Client: The target is a bacterial DUF1330 domain-containing protein, with this sequence: MQYSVEVFINLYGSGEGLPTTTQWETLLKGDMNSPLTVVNFFKLKDRADTTLTNGKEMTGSEAFATYAETSVPKVSEVGGHFLLRGTVEGNLIGNDSTQWDIIAIGQYPQREYFLKLFKDDEYQKAFKFRRAALEKQNVFLINAM

The starting minibinder is: MISEEQLDFYAWMIILSGEPSSEEELKERARNILDDLGLTDEEDFQRLLAYYREAARRYEERRAARAAQ

Here is the predicted structure of the unmutated complex.
Amino acid sequence: MQYSVEVFINLYGSGEGLPTTTQWETLLKGDMNSPLTVVNFFKLKDRADTTLTNGKEMTGSEAFATYAETSVPKVSEVGGHFLLRGTVEGNLIGNDSTQWDIIAIGQYPQREYFLKLFKDDEYQKAFKFRRAALEKQNVFLINAM
Amino acid sequence: MISEEQLDFYAWMIILSGEPSSEEELKERARNILDDLGLTDEEDFQRLLAYYREAARRYEERRAARAAQ
Repeated sequence: MQYSVEVFINLYGSGEGLPTTTQWETLLKGDMNSPLTVVNFFKLKDRADTTLTNGKEMTGSEAFATYAETSVPKVSEVGGHFLLRGTVEGNLIGNDSTQWDIIAIGQYPQREYFLKLFKDDEYQKAFKFRRAALEKQNVFLINAM
Repeated sequence: MISEEQLDFYAWMIILSGEPSSEEELKERARNILDDLGLTDEEDFQRLLAYYREAARRYEERRAARAAQ
């Protein structure tokens, strides 16, 4: 099958910063032809994990920018676009322990286009820099009302 | 008042959102960032520009290295 949990686990592995089996299942069970919005919350590390940057020392910000250099054009290539990419000024409500650095909202006219992004070879290589950069993240799959 | 970590972060955010095409654009975007943070000190402005220029140098080095492959 072109799209399956097994395919994506083989491409990305499992563990920290990667979807679980159940999370891949949730993505794959949705209607491939329906629009999908993906909301990303990112908290950057001070220093990137050098085991994921080919041993190169960089800040979390630099590693994230390295990922974005590839990923931003690839989103457009697969037919998606960003509704928002922004830096977080702070919380209006909530406490400092939940503070995020970056919020990015991507939109895909078809769910399959998001799956194509994960299947792209250059995106897969760049994804390591995303993992190297992030202290924590939440990625939400959103359906329009 | 702006920390080194914040200077590095915002320098890379300038690059991520699209490298400025001119010195005037760079200064405008750097000033806007600091204004949004409530920071009007000329020292912070010059430090952010310096962090941007170092980030831009590293960014260009990576692109040049990949093109030479």

Consultant: All structures and binding changes here are computational predictions, not experimental observations.

Client: The first trial changes the binder with L16F, R62F and R63F. What happens?

Consultant: Computed binding goes down sharply. L16, in the binder's first helix, packs against target F64 and A68. In its third helix, R62 forms a salt bridge with target E62 and a hydrogen bond with T66, while R63 rests against target E69. Phenylalanine cannot make those polar bonds, which may contribute. The variant has no reliable placement on the target, so its new contacts are unknown.

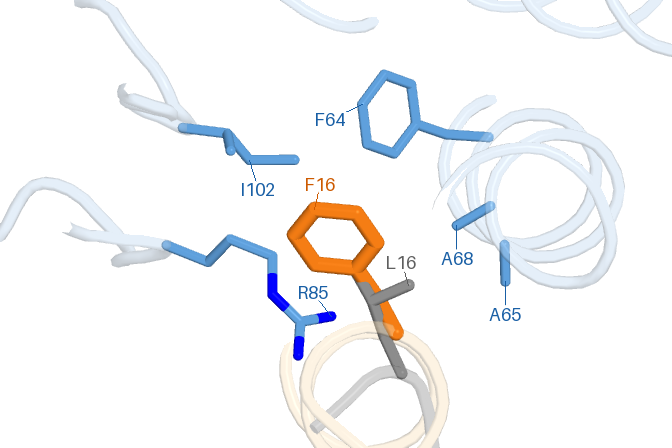
L16F near target F64, A68 and R85, with the old side chain gray, the new one orange and target residues blue. These views use one predicted model apiece and draw its polar contacts as dashes; the text goes by what most predictions agree on, which may be fewer bonds.

Client: What about M13V, R58N and Y59N, again on the starting design?

Consultant: The variant scores far below the start, and where it would sit is uncertain. Binder M13 lies against target T87 and I102, and binder Y59 against E69. Binder R58 pairs with target E62 and hydrogen-bonds to the backbone of E57. All the replacements are shorter and may not reach these partners.

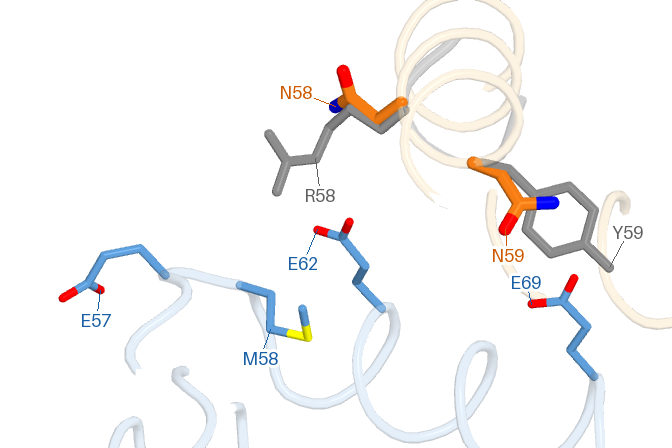
R58N and Y59N, overlaid on the earlier complex near target E57, E62 and E69.

Client: And Y10I, L16E and R66K?

Consultant: This set is predicted to destabilize the complex greatly, leaving no dependable arrangement. Binder Y10 touches target T87, and binder R66 forms a salt bridge with E69. Lysine keeps that positive charge, whereas glutamate at 16 would bring a charge against nonpolar target F64 and A68, a plausible cost.

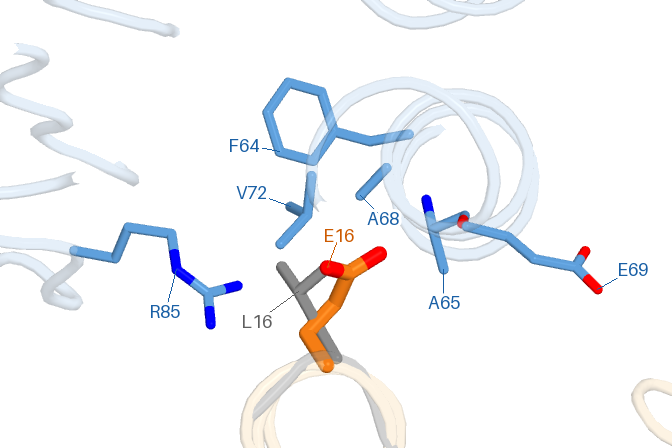
L16E, overlaid on the earlier complex near target F64, A68 and R85.

Client: How do F9L, R62L and R66E fare?

Consultant: They are computed to be highly unfavorable, with no convincing fit. The ring of binder F9 nestles among target L44, T87, D101 and I102, and leucine may fill that space less well. The other changes remove positive charges that pair with target E62 and E69, and R66E could add repulsion.

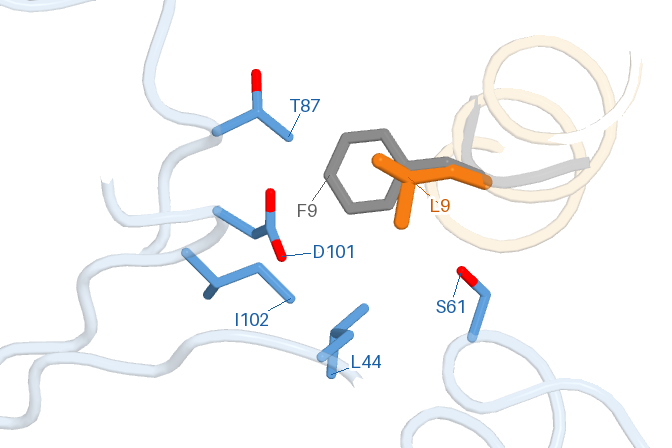
F9L, overlaid on the earlier complex near target L44, T87, D101 and I102.

Client: Next come E5K, D8Y and R58M.

Consultant: Computed binding falls steeply, and the binder's position becomes unclear. Binder E5 only grazes target D46, but binder D8 hydrogen-bonds to T59, a bond that bulky tyrosine might not keep. Methionine at 58 retains much of arginine's length but lacks the charge that pairs with target E62.

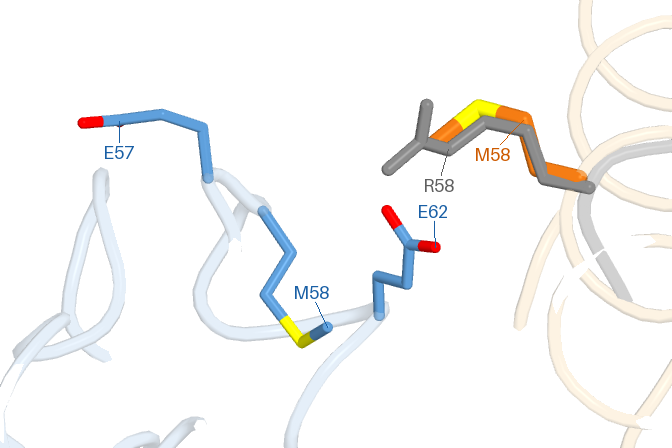
R58M, overlaid on the earlier complex near target E57, M58 and E62.

Client: What do D8L, F9L and Y59H do?

Consultant: Together they are predicted to impair binding severely, and no trustworthy complex emerges. Leucine at binder position 8 cannot make aspartate's hydrogen bond to target T59. The other changes shrink the side chains facing target I102 and E69. Their separate effects cannot be distinguished.

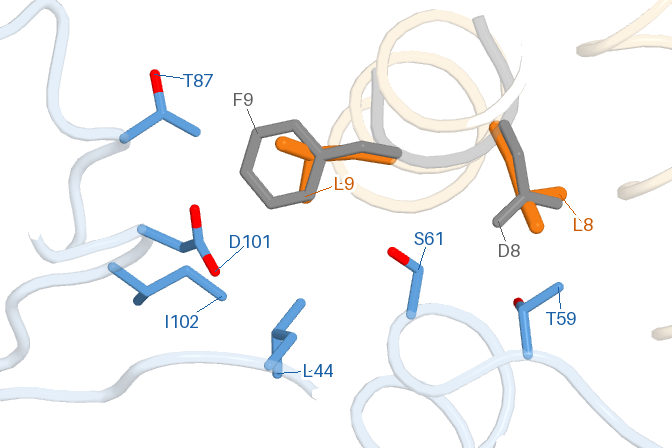
F9L and D8L, overlaid on the earlier complex near target L44, T59, T87 and I102.

Client: Suppose the changes are W12N, R63H and R66N.

Consultant: That design scores far below the start, and its placement is doubtful. Binder W12 spreads its broad ring over target S61, E62 and A65, a stretch of helix that small, polar asparagine probably cannot cover. Both arginines that meet target E69 are also gone.

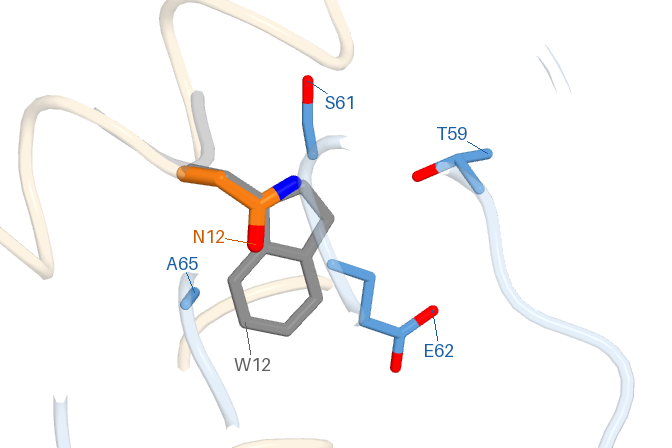
W12N beside target S61, E62 and A65.

Client: Then F9T, M13F and R63I?

Consultant: The predicted complex is strongly destabilized, with no reliable new contacts to read. Binder F9 and M13 both pack against target T87 and I102, so shrinking one and stiffening the other may disturb a shared fit. Isoleucine at 63 also offers less reach toward target E69.

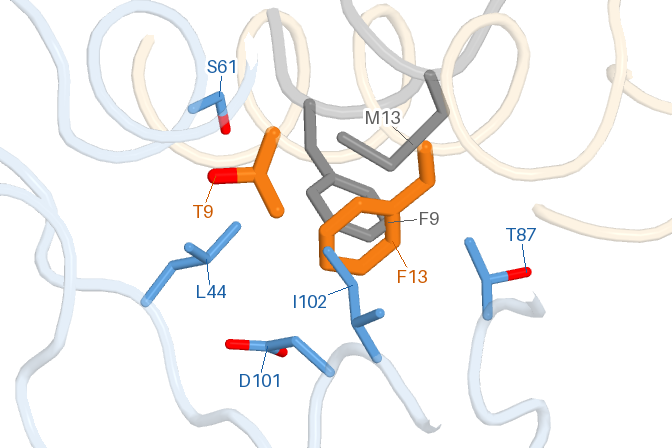
F9T and M13F beside target L44, T87, D101 and I102.

Client: How about D8E, L16K and R66K?

Consultant: Computed binding goes down a long way, and the docking is uncertain. D8E and R66K preserve charge, though they could shift the bonds to target T59 and E69. L16K would put a positive charge by target F64 and near R85. Like glutamate, lysine may be too polar for this spot.

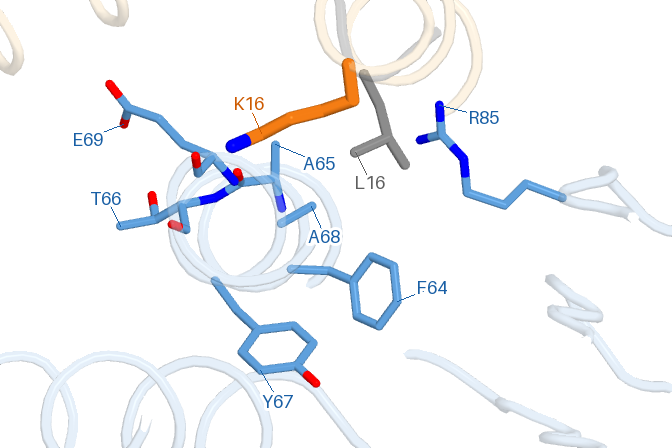
L16K, overlaid on the earlier complex near target F64, A68 and R85.

Client: What comes of E5L, Y59M and R66G?

Consultant: The combination is computed to be very unfavorable and finds no clear seat on the target. Binder E5 has little contact to lose, but binder Y59 and R66 both meet target E69. Glycine removes the salt bridge there and may also loosen the binder's helix.

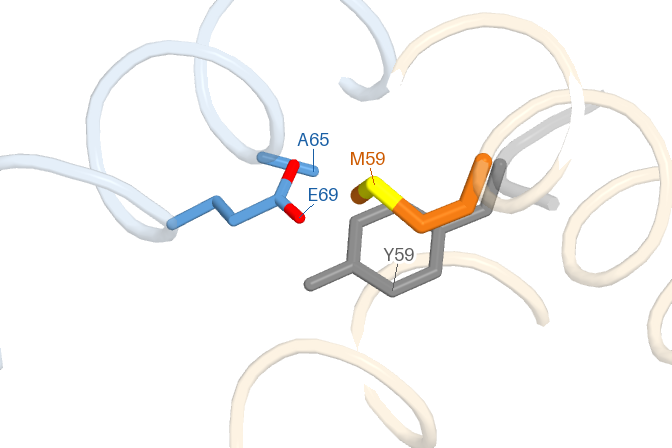
Y59M beside target A65 and E69.

Client: And W12T, M13L and R63N?

Consultant: They score far below the start, without a credible binding arrangement. M13L stays hydrophobic beside target I102, and R63N shortens a side chain touching target E69. W12T again strips the large ring from target S61, E62 and A65. That suggests the ring matters, although neither trial changes it alone.

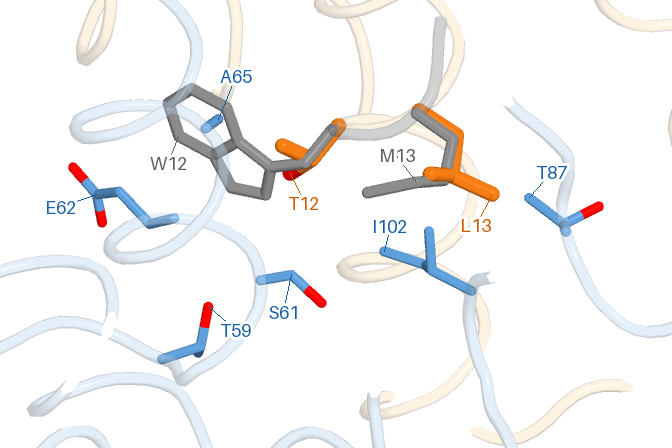
W12T and M13L, overlaid on the earlier complex near target S61, A65, T87 and I102.

Client: What is the result of F9L, L16N and R58A?

Consultant: Predicted binding is greatly impaired, and the new interface is unresolved. These changes reduce the side chain against target L44 and I102, place a polar group by target F64, and remove the salt bridge from binder position 58 to target E62. Any of those could contribute.

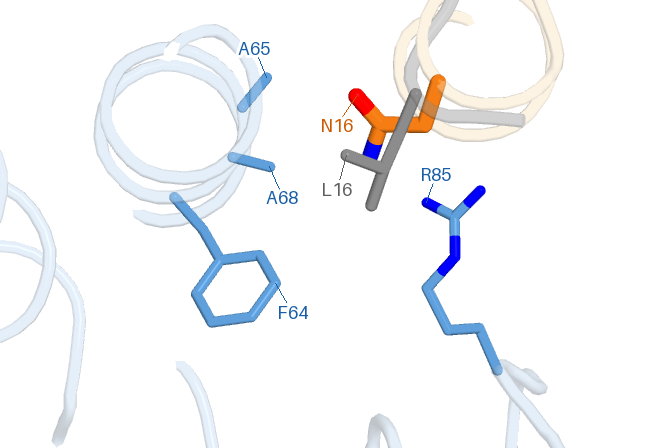
L16N, overlaid on the earlier complex near target F64, A68 and R85.

Client: Now D8Y, F9Y and R58I.

Consultant: Computed binding drops heavily, with no dependable placement. Tyrosine keeps the ring at binder position 9, but its hydroxyl may be awkward among target T87, D101 and I102. The other changes replace the groups that bond to target T59, E57 and E62, so the hydroxyl cannot be singled out.

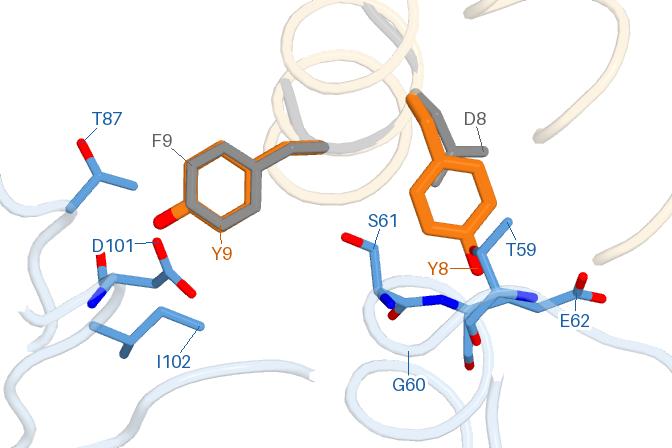
F9Y and D8Y, overlaid on the earlier complex near target T59, T87, D101 and I102.

Client: How does the design respond to Q6H, L16M and F45Y?

Consultant: It scores far below the start, which is still the best design so far, and its position is uncertain. The contacts do not explain this. Binder Q6 and F45 have no lasting contact with the target, and methionine keeps position 16 nonpolar beside target F64 and A68.

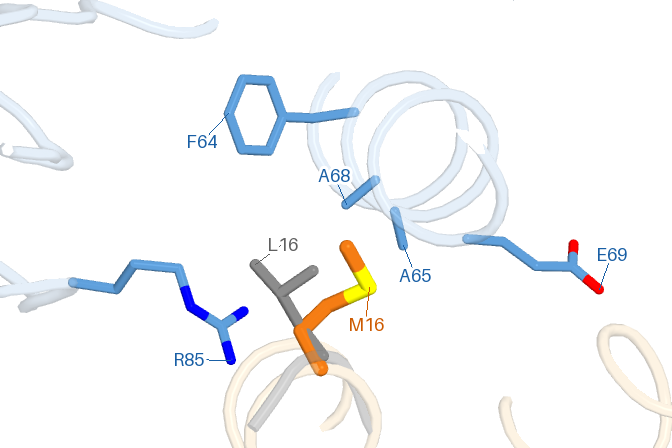
L16M, overlaid on the earlier complex near target F64, A65 and A68.

Client: What about E5R, Y10H and Y59H?

Consultant: Computed binding goes up, making this the best design so far, and all three changes carry forward. Where binder E5 only brushed target D46, R5 forms a salt bridge with it and hydrogen-bonds to the backbone of L44, despite the like charge of target K43 nearby. Binder H10 makes less contact with target T87 than tyrosine did. Binder H59 still rests on target E69, while binder R63 loses its packing there. The new bonds from R5 are the likeliest explanation, though that change is not isolated.

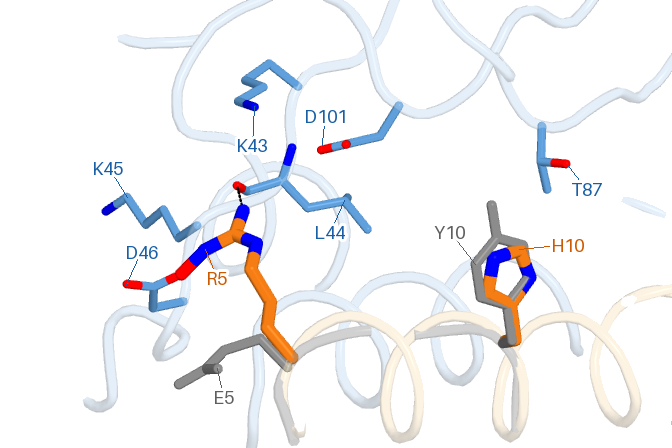
E5R and Y10H beside target K43, L44, D46 and T87.

Client: Building on that, what do M13W, L16M and S17Q do?

Consultant: They are predicted to stabilize the complex and are kept in the new best design so far. Binder W13 retains methionine's contacts with target T87 and I102 and extends along the strand to R85 and G86. Binder M16 adds target A65 to F64 and A68, and its backbone still hydrogen-bonds to R85. Binder Q17, like the serine before it, only skims target R85. Broader packing probably helps. L16M also appears in the much lower-scoring variant with Q6H and F45Y, so its effect may depend on the accompanying changes.

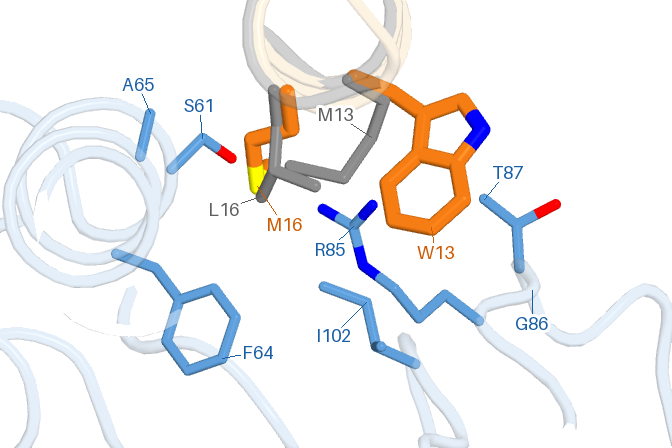
L16M and M13W beside target F64, A65, R85, G86, T87 and I102.

Client: From there, how do R5I, F9L and R58T fare?

Consultant: They score below the best design so far and are not kept. In that design, binder R5 forms salt bridges with both target D46 and D101, whereas I5 just grazes D46. Binder L9 keeps target T87 but loses L44, D101 and I102. Binder T58 gives up the bonds to target E57 and E62, and binder H59 slips off E69. New hydrogen bonds from binder H10, Q17 and R62, to target T87, R85 and the E57 backbone respectively, apparently do not compensate.

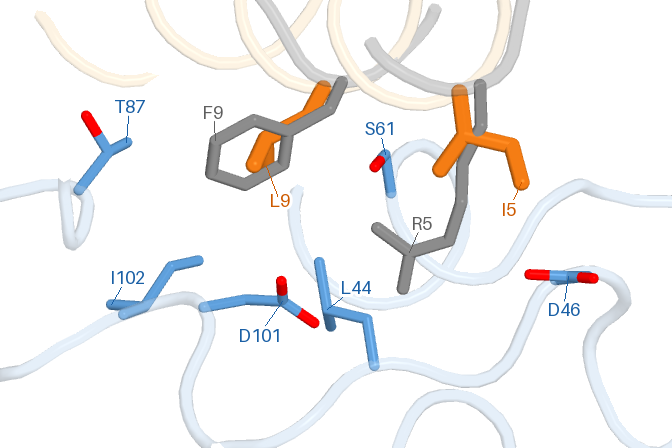
F9L and R5I beside target L44, D46, T87, D101 and I102.

Client: And R62K, R63P and R66D, on the same best design so far?

Consultant: These are computed to be unfavorable and are dropped. Binder R62 packs against and hydrogen-bonds to target T66, but K62 holds no lasting contact despite keeping the charge. Binder R63 only brushes target E69, and binder R66 only T70 and E122; their replacements lose even that. Proline may also distort the helix, and binder R58 now lies near the like charge of target K56.

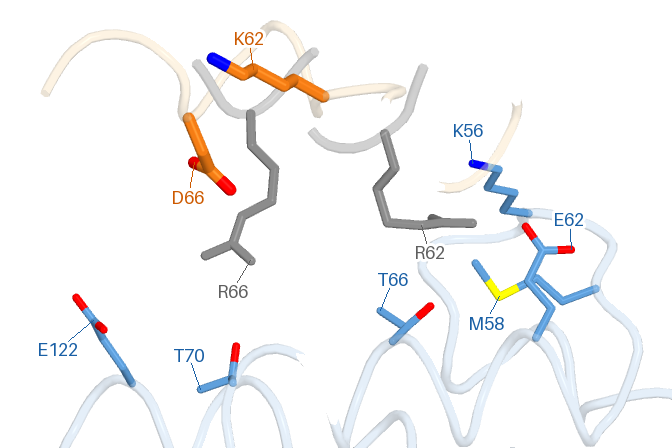
R62K and R66D near target E62, T66, T70 and E122.

Client: Which design is best overall?

Consultant: The one carrying E5R, Y10H, M13W, L16M, S17Q and Y59H. It scores far above the start, and its interface is predicted with confidence. Its sequence is: MISERQLDFHAWWIIMQGEPSSEEELKERARNILDDLGLTDEEDFQRLLAYYREAARRHEERRAARAAQ

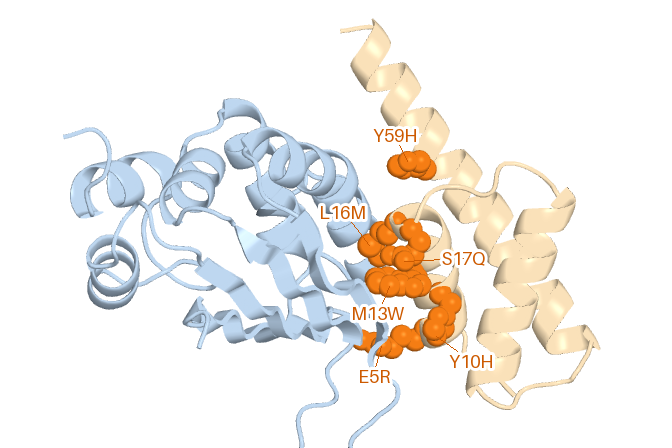
The final complex, with the target pale blue, the binder pale orange and side chains that differ from the start as orange spheres.

Client: What does this target want from a binder?

Consultant: The predictions favor large, mostly nonpolar side chains along the binder's first helix. F9 sits among target L44, T87, D101 and I102, W12 covers target S61, E62 and A65, and W13 lies along target R85 to T87. Position 16 suits leucine or, in the final combination, methionine against target F64 and A68.

Around that core, they favor well-placed polar groups: binder R5 for target D46 and D101, D8 for target T59, R58 for target E62 and the E57 backbone, and R62 for target T66. Histidine is enough at binder position 59 to pack against target E69.

They argue against shrinking the rings at binder positions 9 and 12, putting charged or polar side chains at 16, replacing the arginines at 58 and 62, or inserting proline or glycine into the third helix. Since every trial combines changes, each of these preferences remains an inference.